# Side-chain swaps in a nanobody against a Lactococcus nucleotidyltransferase

The nanobody covered a surface of helices, strands and loops on a Lactococcus nucleotidyltransferase, where aromatic and aliphatic side chains lay among charged ones. All structures and binding effects described here were computed, and none was measured.

Target sequence: MTVLTIDEIKEKVKPIAQKYNIPKVYLFGSYARNKPTENSDIDLVIDSSNILDYDILFDIKEELEEELKHHVDIIEFEVLKNNNTAKRKDFNFNVTKEMMGIL

Starting nanobody: DVQLVESGGGLVQAGGSLGLSCAASGTAVSEVHAGWYRQAPGKQREMVATSRLGQPISYADSAKGRFTISRDNAKNTVYLQMNSLKPEDTAVYYCNYIKGYRLNTADRYWGQGTQVTVSS

Folding the sequences together gives this model.
């Protein structure tokens, strides 16, 4: 709906990350490039090493969307780092290059 | 289309062992996050073991030391070896595959389930 500031995103993400024991969160995509529009997703990389059940990631996404009032997409940091196939190499490079820590 | 077929369930006495298999078609098991879940009558489905790409294998506390998840890429199959079975392990066991690495475009697949019954 509206474009959030990076500080607003940090403030809203922090309590949810603490609830789920997520030690690191990075922003990527249009917000990290400082080119967001009202329709831009909030694109996150999260450290999910403490998340045992993949379905919990969908719960986290839903809570973030409710708090941020924006669509949220999530990539696990461990997937980005350790799943670097030929198909994913350019995307993973670009995300790693542009991502900015917000937690 | 991705399809999952569980097998290996059955009736076993307490203290016994069963090996479950989850054979996949339509995807390579090396490209998916895999997990085993179970649901006993009147209870919510619960995670038993997960083998997520890029992460250590995880087990529920109730399964640690007794159950082992593994993969065989050549047979395109994920396994759950269950030892020292107890009556409280009685449930329908489901395998779950998740393909994709962005949550918004990831596809989740479930098998039809295989019954495990542990008699006292």
């Amino acid at each position: 709906m509206t474009v959030l500031t990076i500080d607003e995103i940090k403030e809203k993400v922090k309590p949810i990350a603490q609830k789920y024991n997520i030690p690191k969160v990075y922003l990527f995509g249009s917000y990290a490039r400082n080119k967001p529009t009202e329709n831009s997703d909030i694109d996150l990389v999260i450290d999910s090493s403490n998340i045992l059940d993949y379905d919990i990631l969908f719960d986290i996404k839903e809570e973030l969307e409710e708090e941020l009032k924006h669509h949220v997409d999530i990539i696990e940091f461990e997937v980005l780092k350790n799943n670097n196939t030929a198909k994913r190499k350019d995307f993973n490079f670009n995300v790693t290059k542009e991502m900015m820590g917000i937690l | 289309d991705v399809q999952l077929v569980e097998s290996g369930g059955g009736l076993v006495q307490a203290g016994g062992s069963l090996g479950l298999s989850c054979a996949a078609s339509g995807t390579a098991v090396s490209e998916v996050h895999a997990g085993w879940y179970r649901q006993a009558p009147g209870k919510q489905r619960e995670m038993v073991a997960t083998s997520r790409l890029g992460q250590p294998i995880s087990y529920a506390d109730s399964a640690k030391g007794r159950f082992t998840i593994s993969r065989d890429n050549a047979k395109n199959t994920v396994y759950l070896q269950m030892n020292s079975l107890k009556p409280e392990d009685t449930a329908v066991y489901y395998c779950n595959y998740i393909k994709g690495y962005r949550l918004n475009t990831a596809d989740r697949y479930w098998g039809q389930g295989t019954q495990v019954t542990v008699s006292s």

Residues were numbered sequentially along each chain, without an antibody numbering scheme. Each mutant was built on and compared with the template, the best design up to that point. Swaps always refer to the nanobody.

## 1. I98Y

In CDR3, I98 rested against target Y54. Tyrosine here reduced predicted binding. The ring reached target F58 as well, but binder Q55 lost its hydrogen bond to target S48 and binder R102 left target F28. Those losses may have outweighed the extra packing.

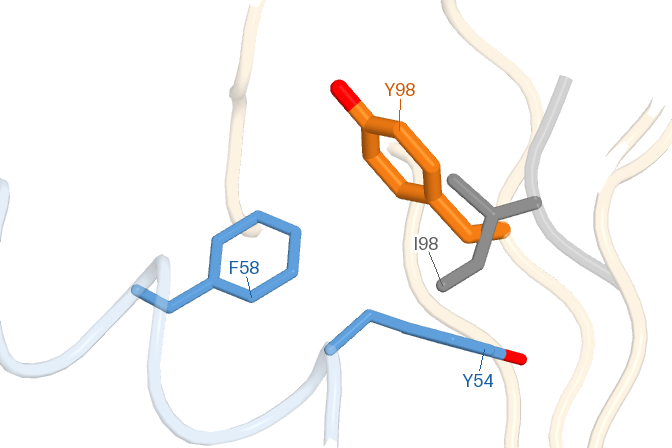
I98Y beside target Y54 and F58, with the old side chain gray, the new one orange and target residues blue. Dashes in these pictures mark polar contacts in a single prediction; the description keeps to bonds found in a majority of the models.

## 2. Q55Y and G100V

Q55 in CDR2 hydrogen-bonded to target S48 and E76 and touched E78, while G100 in CDR3 only grazed target Y54. Predicted binding was unchanged. The tyrosine kept the S48 bond and the valine met target V79, but binder R102 lost its salt bridge to target D43, possibly cancelling any gain.

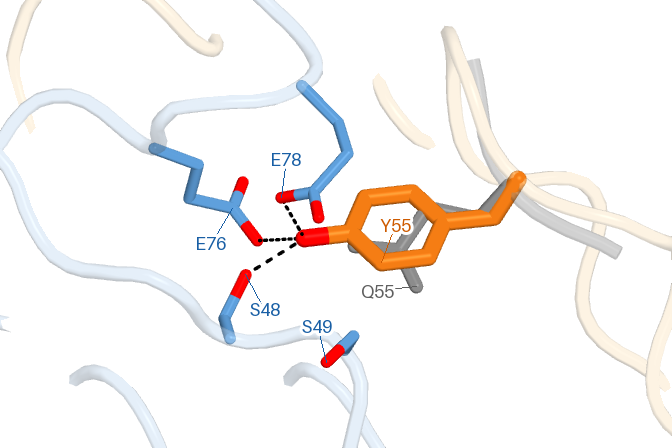
Q55Y with target S48, S49, E76 and E78.

## 3. N104R

N104 in CDR3 hydrogen-bonded to target K61 and the V72 backbone, and bound D73 through its own backbone. Arginine left predicted binding unchanged. It kept the D73 contacts and traded the others for a salt bridge to target D41, apparently an even exchange.

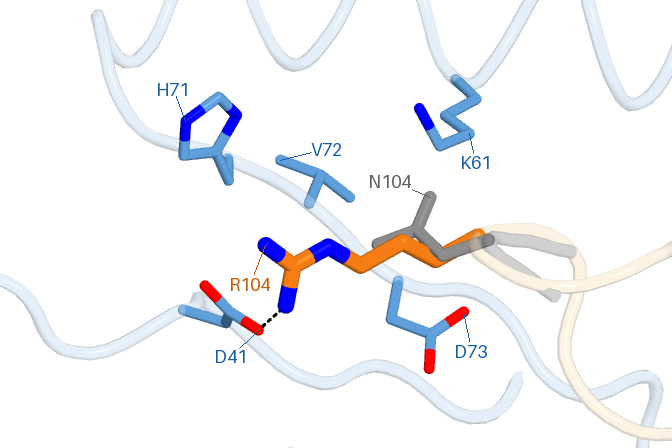
N104R with target D41, K61, V72 and D73.

## 4. N104M and R108G

N104 lay against target D73, and R108, also in CDR3, paired with target D55 and leaned on F58. Predicted binding was greatly reduced. The mutant could not be placed reliably on the target, so its contacts were unknown. Losing the D55 salt bridge was a plausible cause, though neither swap was tested alone.

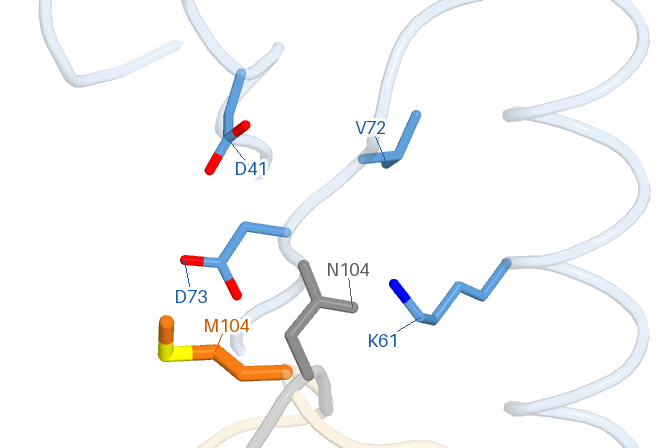
N104M with target D41, K61, V72 and D73.

## 5. Y101L

The CDR3 residue Y101 sat against target V79 and R88. With leucine, predicted binding stayed level. It kept those neighbours and added target I75 and F91, suggesting that an aliphatic group could also cover this largely hydrophobic patch.

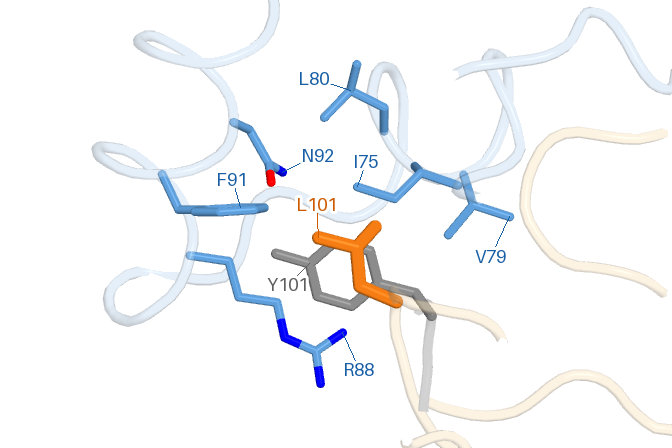
Y101L among target I75, V79, R88 and F91.

## 6. R108K

R108 bridged to target D55 and lay against F58. The swap made no difference to predicted binding. Lysine reproduced both interactions, probably because it too carries a positive charge on a long hydrocarbon stem.

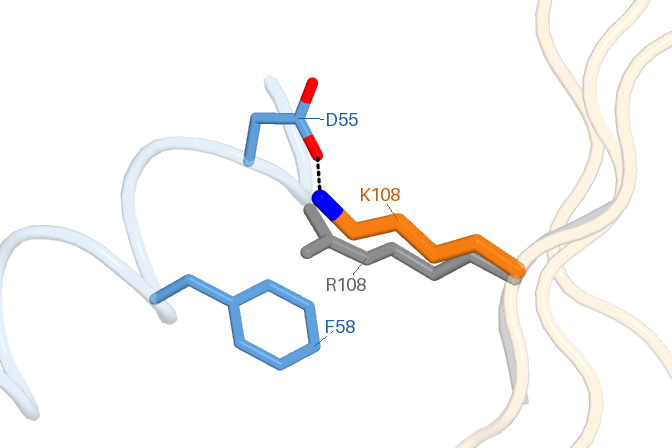
R108K with target D55 and F58.

## 7. G54D and L103Y

The backbone of G54 in CDR2 hydrogen-bonded to target N82. L103 in CDR3 nestled among target Y54, L57, F58, K61 and I74, with backbone bonds to D73 and I74. Together the swaps left predicted binding unchanged. Aspartate bonded to target N82, while tyrosine stayed on L57 and F58 and exchanged the backbone bonds for a bond to E76, perhaps a balanced trade.

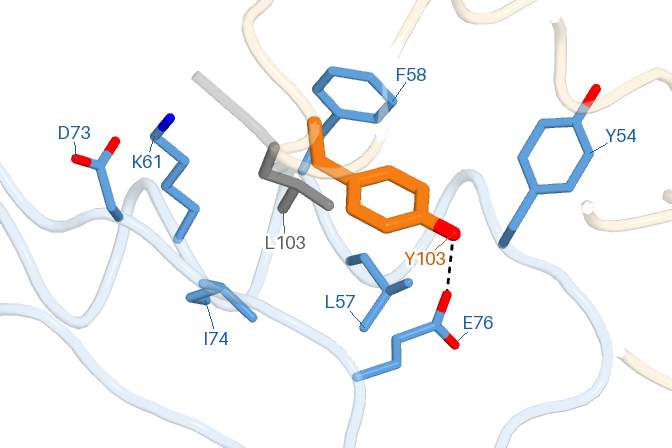
L103Y with target L57, F58, I74 and E76.

## 8. N104K

N104 made hydrogen bonds to target K61, V72 and D73. Predicted binding again held steady. Like arginine, lysine paired with target D41 and kept the backbone bond to D73, so positive charge here seemed to offer no net benefit.

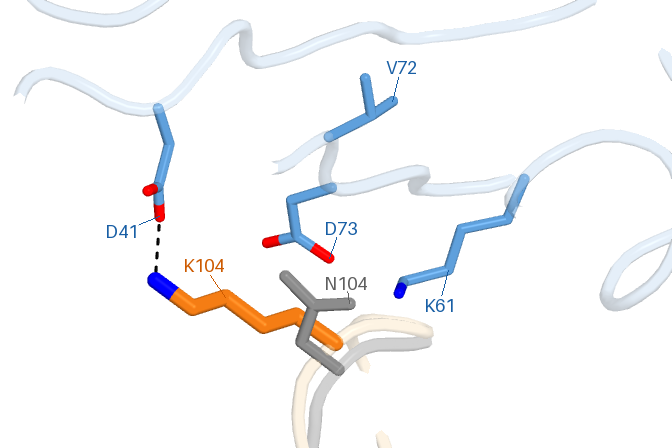
N104K with target D41, K61, V72 and D73.

## 9. R102F and L103I

R102 in CDR3 formed salt bridges with target D43 and D73 and touched F28, I75 and F91. L103 lay between target Y54, L57, F58, K61 and I74. The pair reduced predicted binding. Phenylalanine retained only I75 and F91, and isoleucine lost Y54, K61 and the backbone bond to D73. The combined loss of polar and packing contacts may have been responsible.

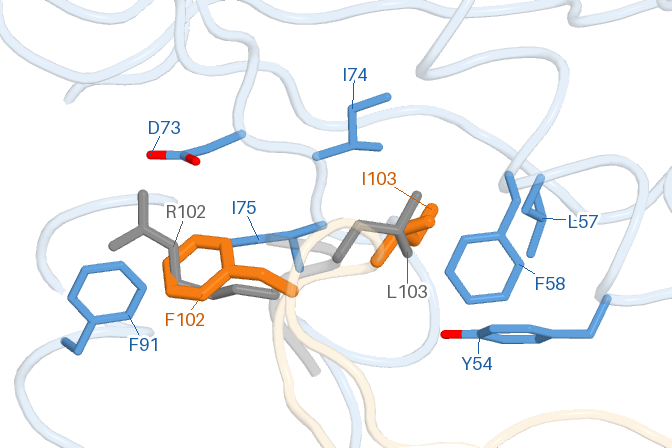
R102F and L103I with target L57, F58, D73, I74, I75 and F91.

## 10. R52K

In CDR2, R52 bonded to the target I51 backbone, touched Y54 and paired with E76. No change in predicted binding followed. Lysine preserved these interactions, suggesting that either long cation suited the site.

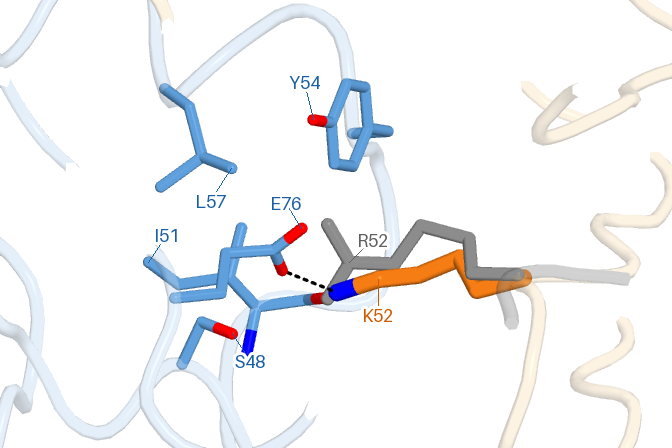
R52K with target I51, Y54 and E76.

## 11. N104A

The N104 side chain bonded to target K61 and the V72 backbone. Trimming it left predicted binding unchanged. Alanine still touched target D73 and bonded to it through the backbone, implying that the asparagine's side-chain bonds contributed little.

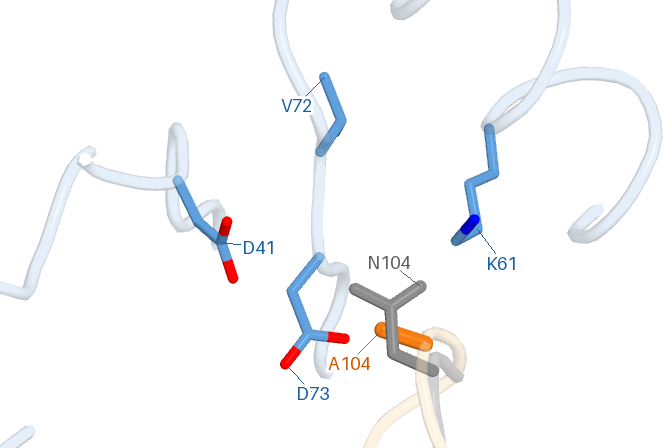
N104A with target K61, V72 and D73.

## 12. G54F and I98Y

G54 offered only a backbone bond to target N82, and I98 touched target Y54. Predicted binding improved, and this mutant became the template. Phenylalanine spread over target E78, V79, N82 and N83, while tyrosine reached F58. Since I98Y alone had been unfavorable, the gain probably came from the new ring at position 54 covering surface that glycine could not.

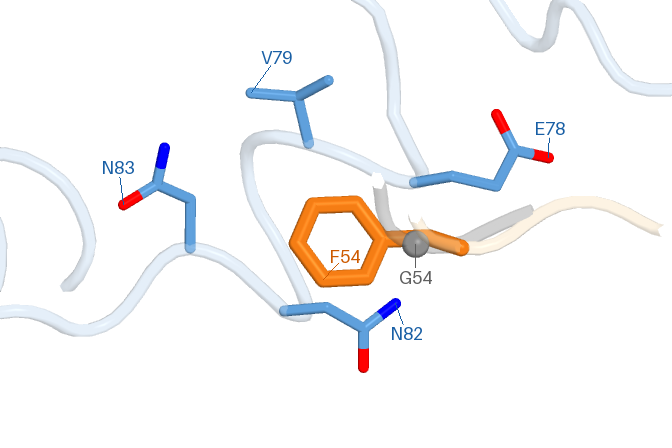
G54F against target E78, V79, N82 and N83.

## 13. F54Y and Y98D

Binder F54 covered target E78, V79, N82 and N83, and Y98 touched target Y54 and F58. Predicted binding matched the template's. The new tyrosine kept the same neighbours, whereas aspartate lost target F58. Either both swaps were neutral or their effects cancelled.

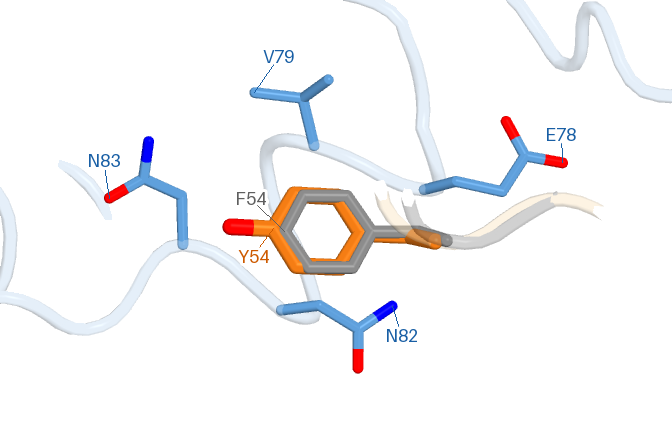
F54Y with target E78, V79, N82 and N83.

## 14. Y101R and R108I

Y101 now touched target I75, V79, N83, R88 and F91 and hydrogen-bonded to N92, while R108 paired with target D55. A large reduction in predicted binding resulted. The arginine lost most of that packing and brought its charge close to the positive target R88. Isoleucine kept F58 but could not pair with D55. Repulsion and the missing salt bridge may both have contributed.

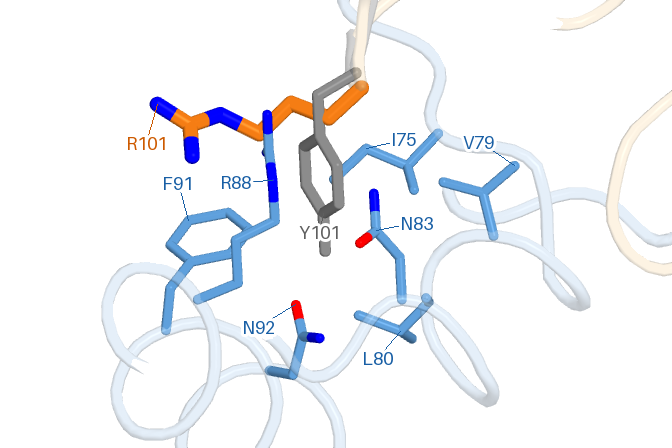
Y101R with target V79, R88, F91 and N92.

## 15. G100V and L103I

G100 had no consistent partner, and L103 touched target Y54, L57, F58 and I74. These swaps improved predicted binding and were carried into the template. Valine met target V79. Isoleucine exchanged target Y54 for K61 and kept the backbone bond with I74. Better hydrophobic fit was a likely reason, but each swap had appeared earlier in a pair that brought no gain, and neither could be credited alone.

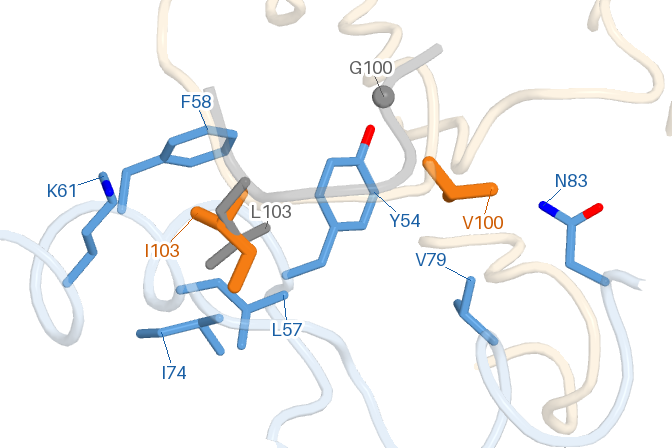
G100V and L103I with target L57, F58, K61, I74 and V79.

## 16. Y98D and R102Y

Y98 lay on target Y54 and F58, and R102 touched target I75 and paired with D73. Predicted binding was essentially unchanged. Aspartate lost F58, and tyrosine kept the packing without the salt bridge. New salt bridges from binder R45 and R52 to target D55 and E76, respectively, may have compensated.

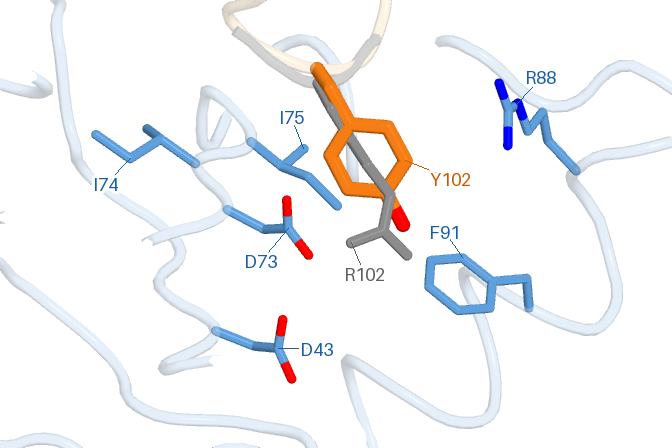
R102Y with target D43, D73 and I75.

## 17. S58Y and Y101F

S58 in CDR2 touched target L52, and Y101 rested on target R88 and F91. Predicted binding was reduced. Both new rings kept the same partners, while binder R52 left target L52 and paired with E76. The contacts did not clearly explain the decline.

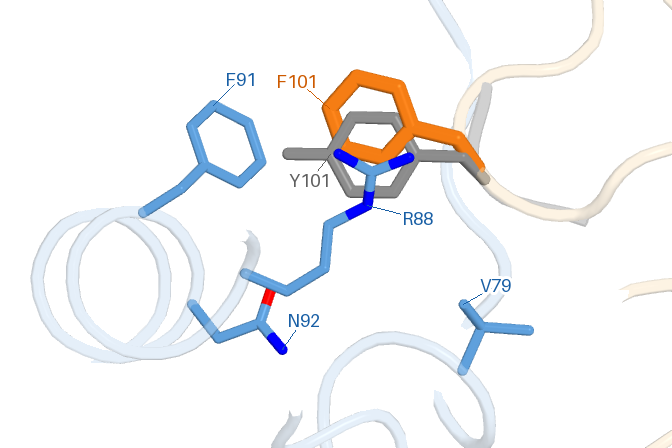
Y101F with target V79, R88, F91 and N92.

## 18. F54Y

Binder F54 lay across target E78, V79, N82 and N83. Adding a hydroxyl improved predicted binding, and the mutant became the template. Tyrosine kept the packing and gained a hydrogen bond to target N83, a likely source of the benefit. That bond had been absent in mutant 13.

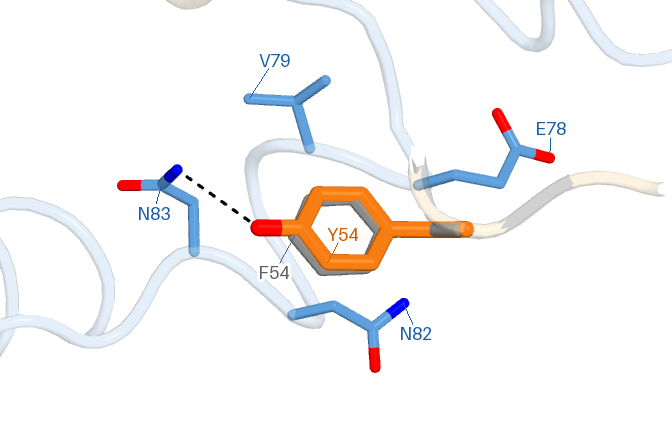
F54Y beside target E78, V79, N82 and N83.

## 19. I103S

I103 touched target L57, F58, K61 and I74 and shared a backbone bond with I74. Serine reduced predicted binding. It lost these contacts and merely brushed target D73, probably being too small and polar for the hydrophobic site.

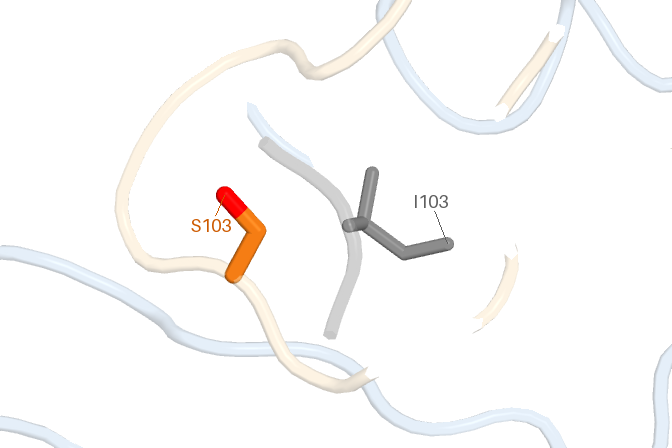
I103S, with the old binder laid onto the new pose and no target residue near enough to draw.

## The best design and the target's preferences

Mutant 18 was the best overall, carrying G54Y, I98Y, G100V and L103I. Its predicted binding was greatly improved over the start, and its interface was modelled with confidence.

Final nanobody: DVQLVESGGGLVQAGGSLGLSCAASGTAVSEVHAGWYRQAPGKQREMVATSRLYQPISYADSAKGRFTISRDNAKNTVYLQMNSLKPEDTAVYYCNYYKVYRINTADRYWGQGTQVTVSS

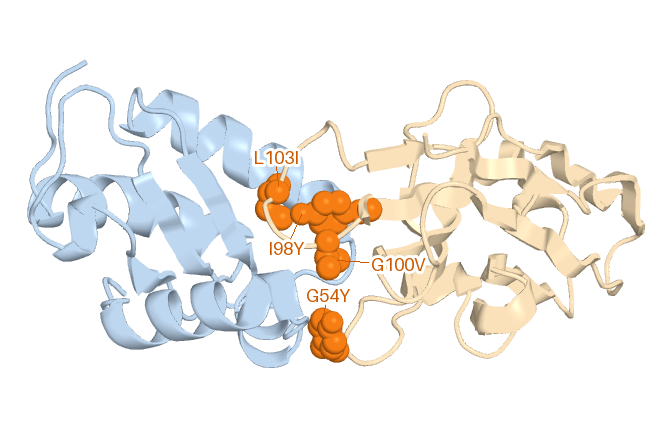
The final complex, with the target pale blue, the binder pale orange and side chains that differ from the start as orange spheres.

The predictions favored an aromatic ring at binder position 54, preferably tyrosine, to cover target E78, V79 and N82 and bond to N83. They favored a large hydrophobic residue at 103 against target L57 and F58, and tyrosine or leucine at 101 near V79, R88 and F91. Valine at 100 appeared useful alongside isoleucine at 103. Arginine or lysine suited position 108, opposite target D55, and position 52. Target Y54 remained central, surrounded by binder H33, T50, R52, N96 and Y98.

Position 104 accepted arginine, lysine or alanine without gain, and neither the ring at 98 nor the charge at 102 appeared essential. The predictions argued against serine at 103 and against I98Y alone. On evidence from paired swaps only, they also disfavored placing a positive charge near target R88 or removing the one facing target D55.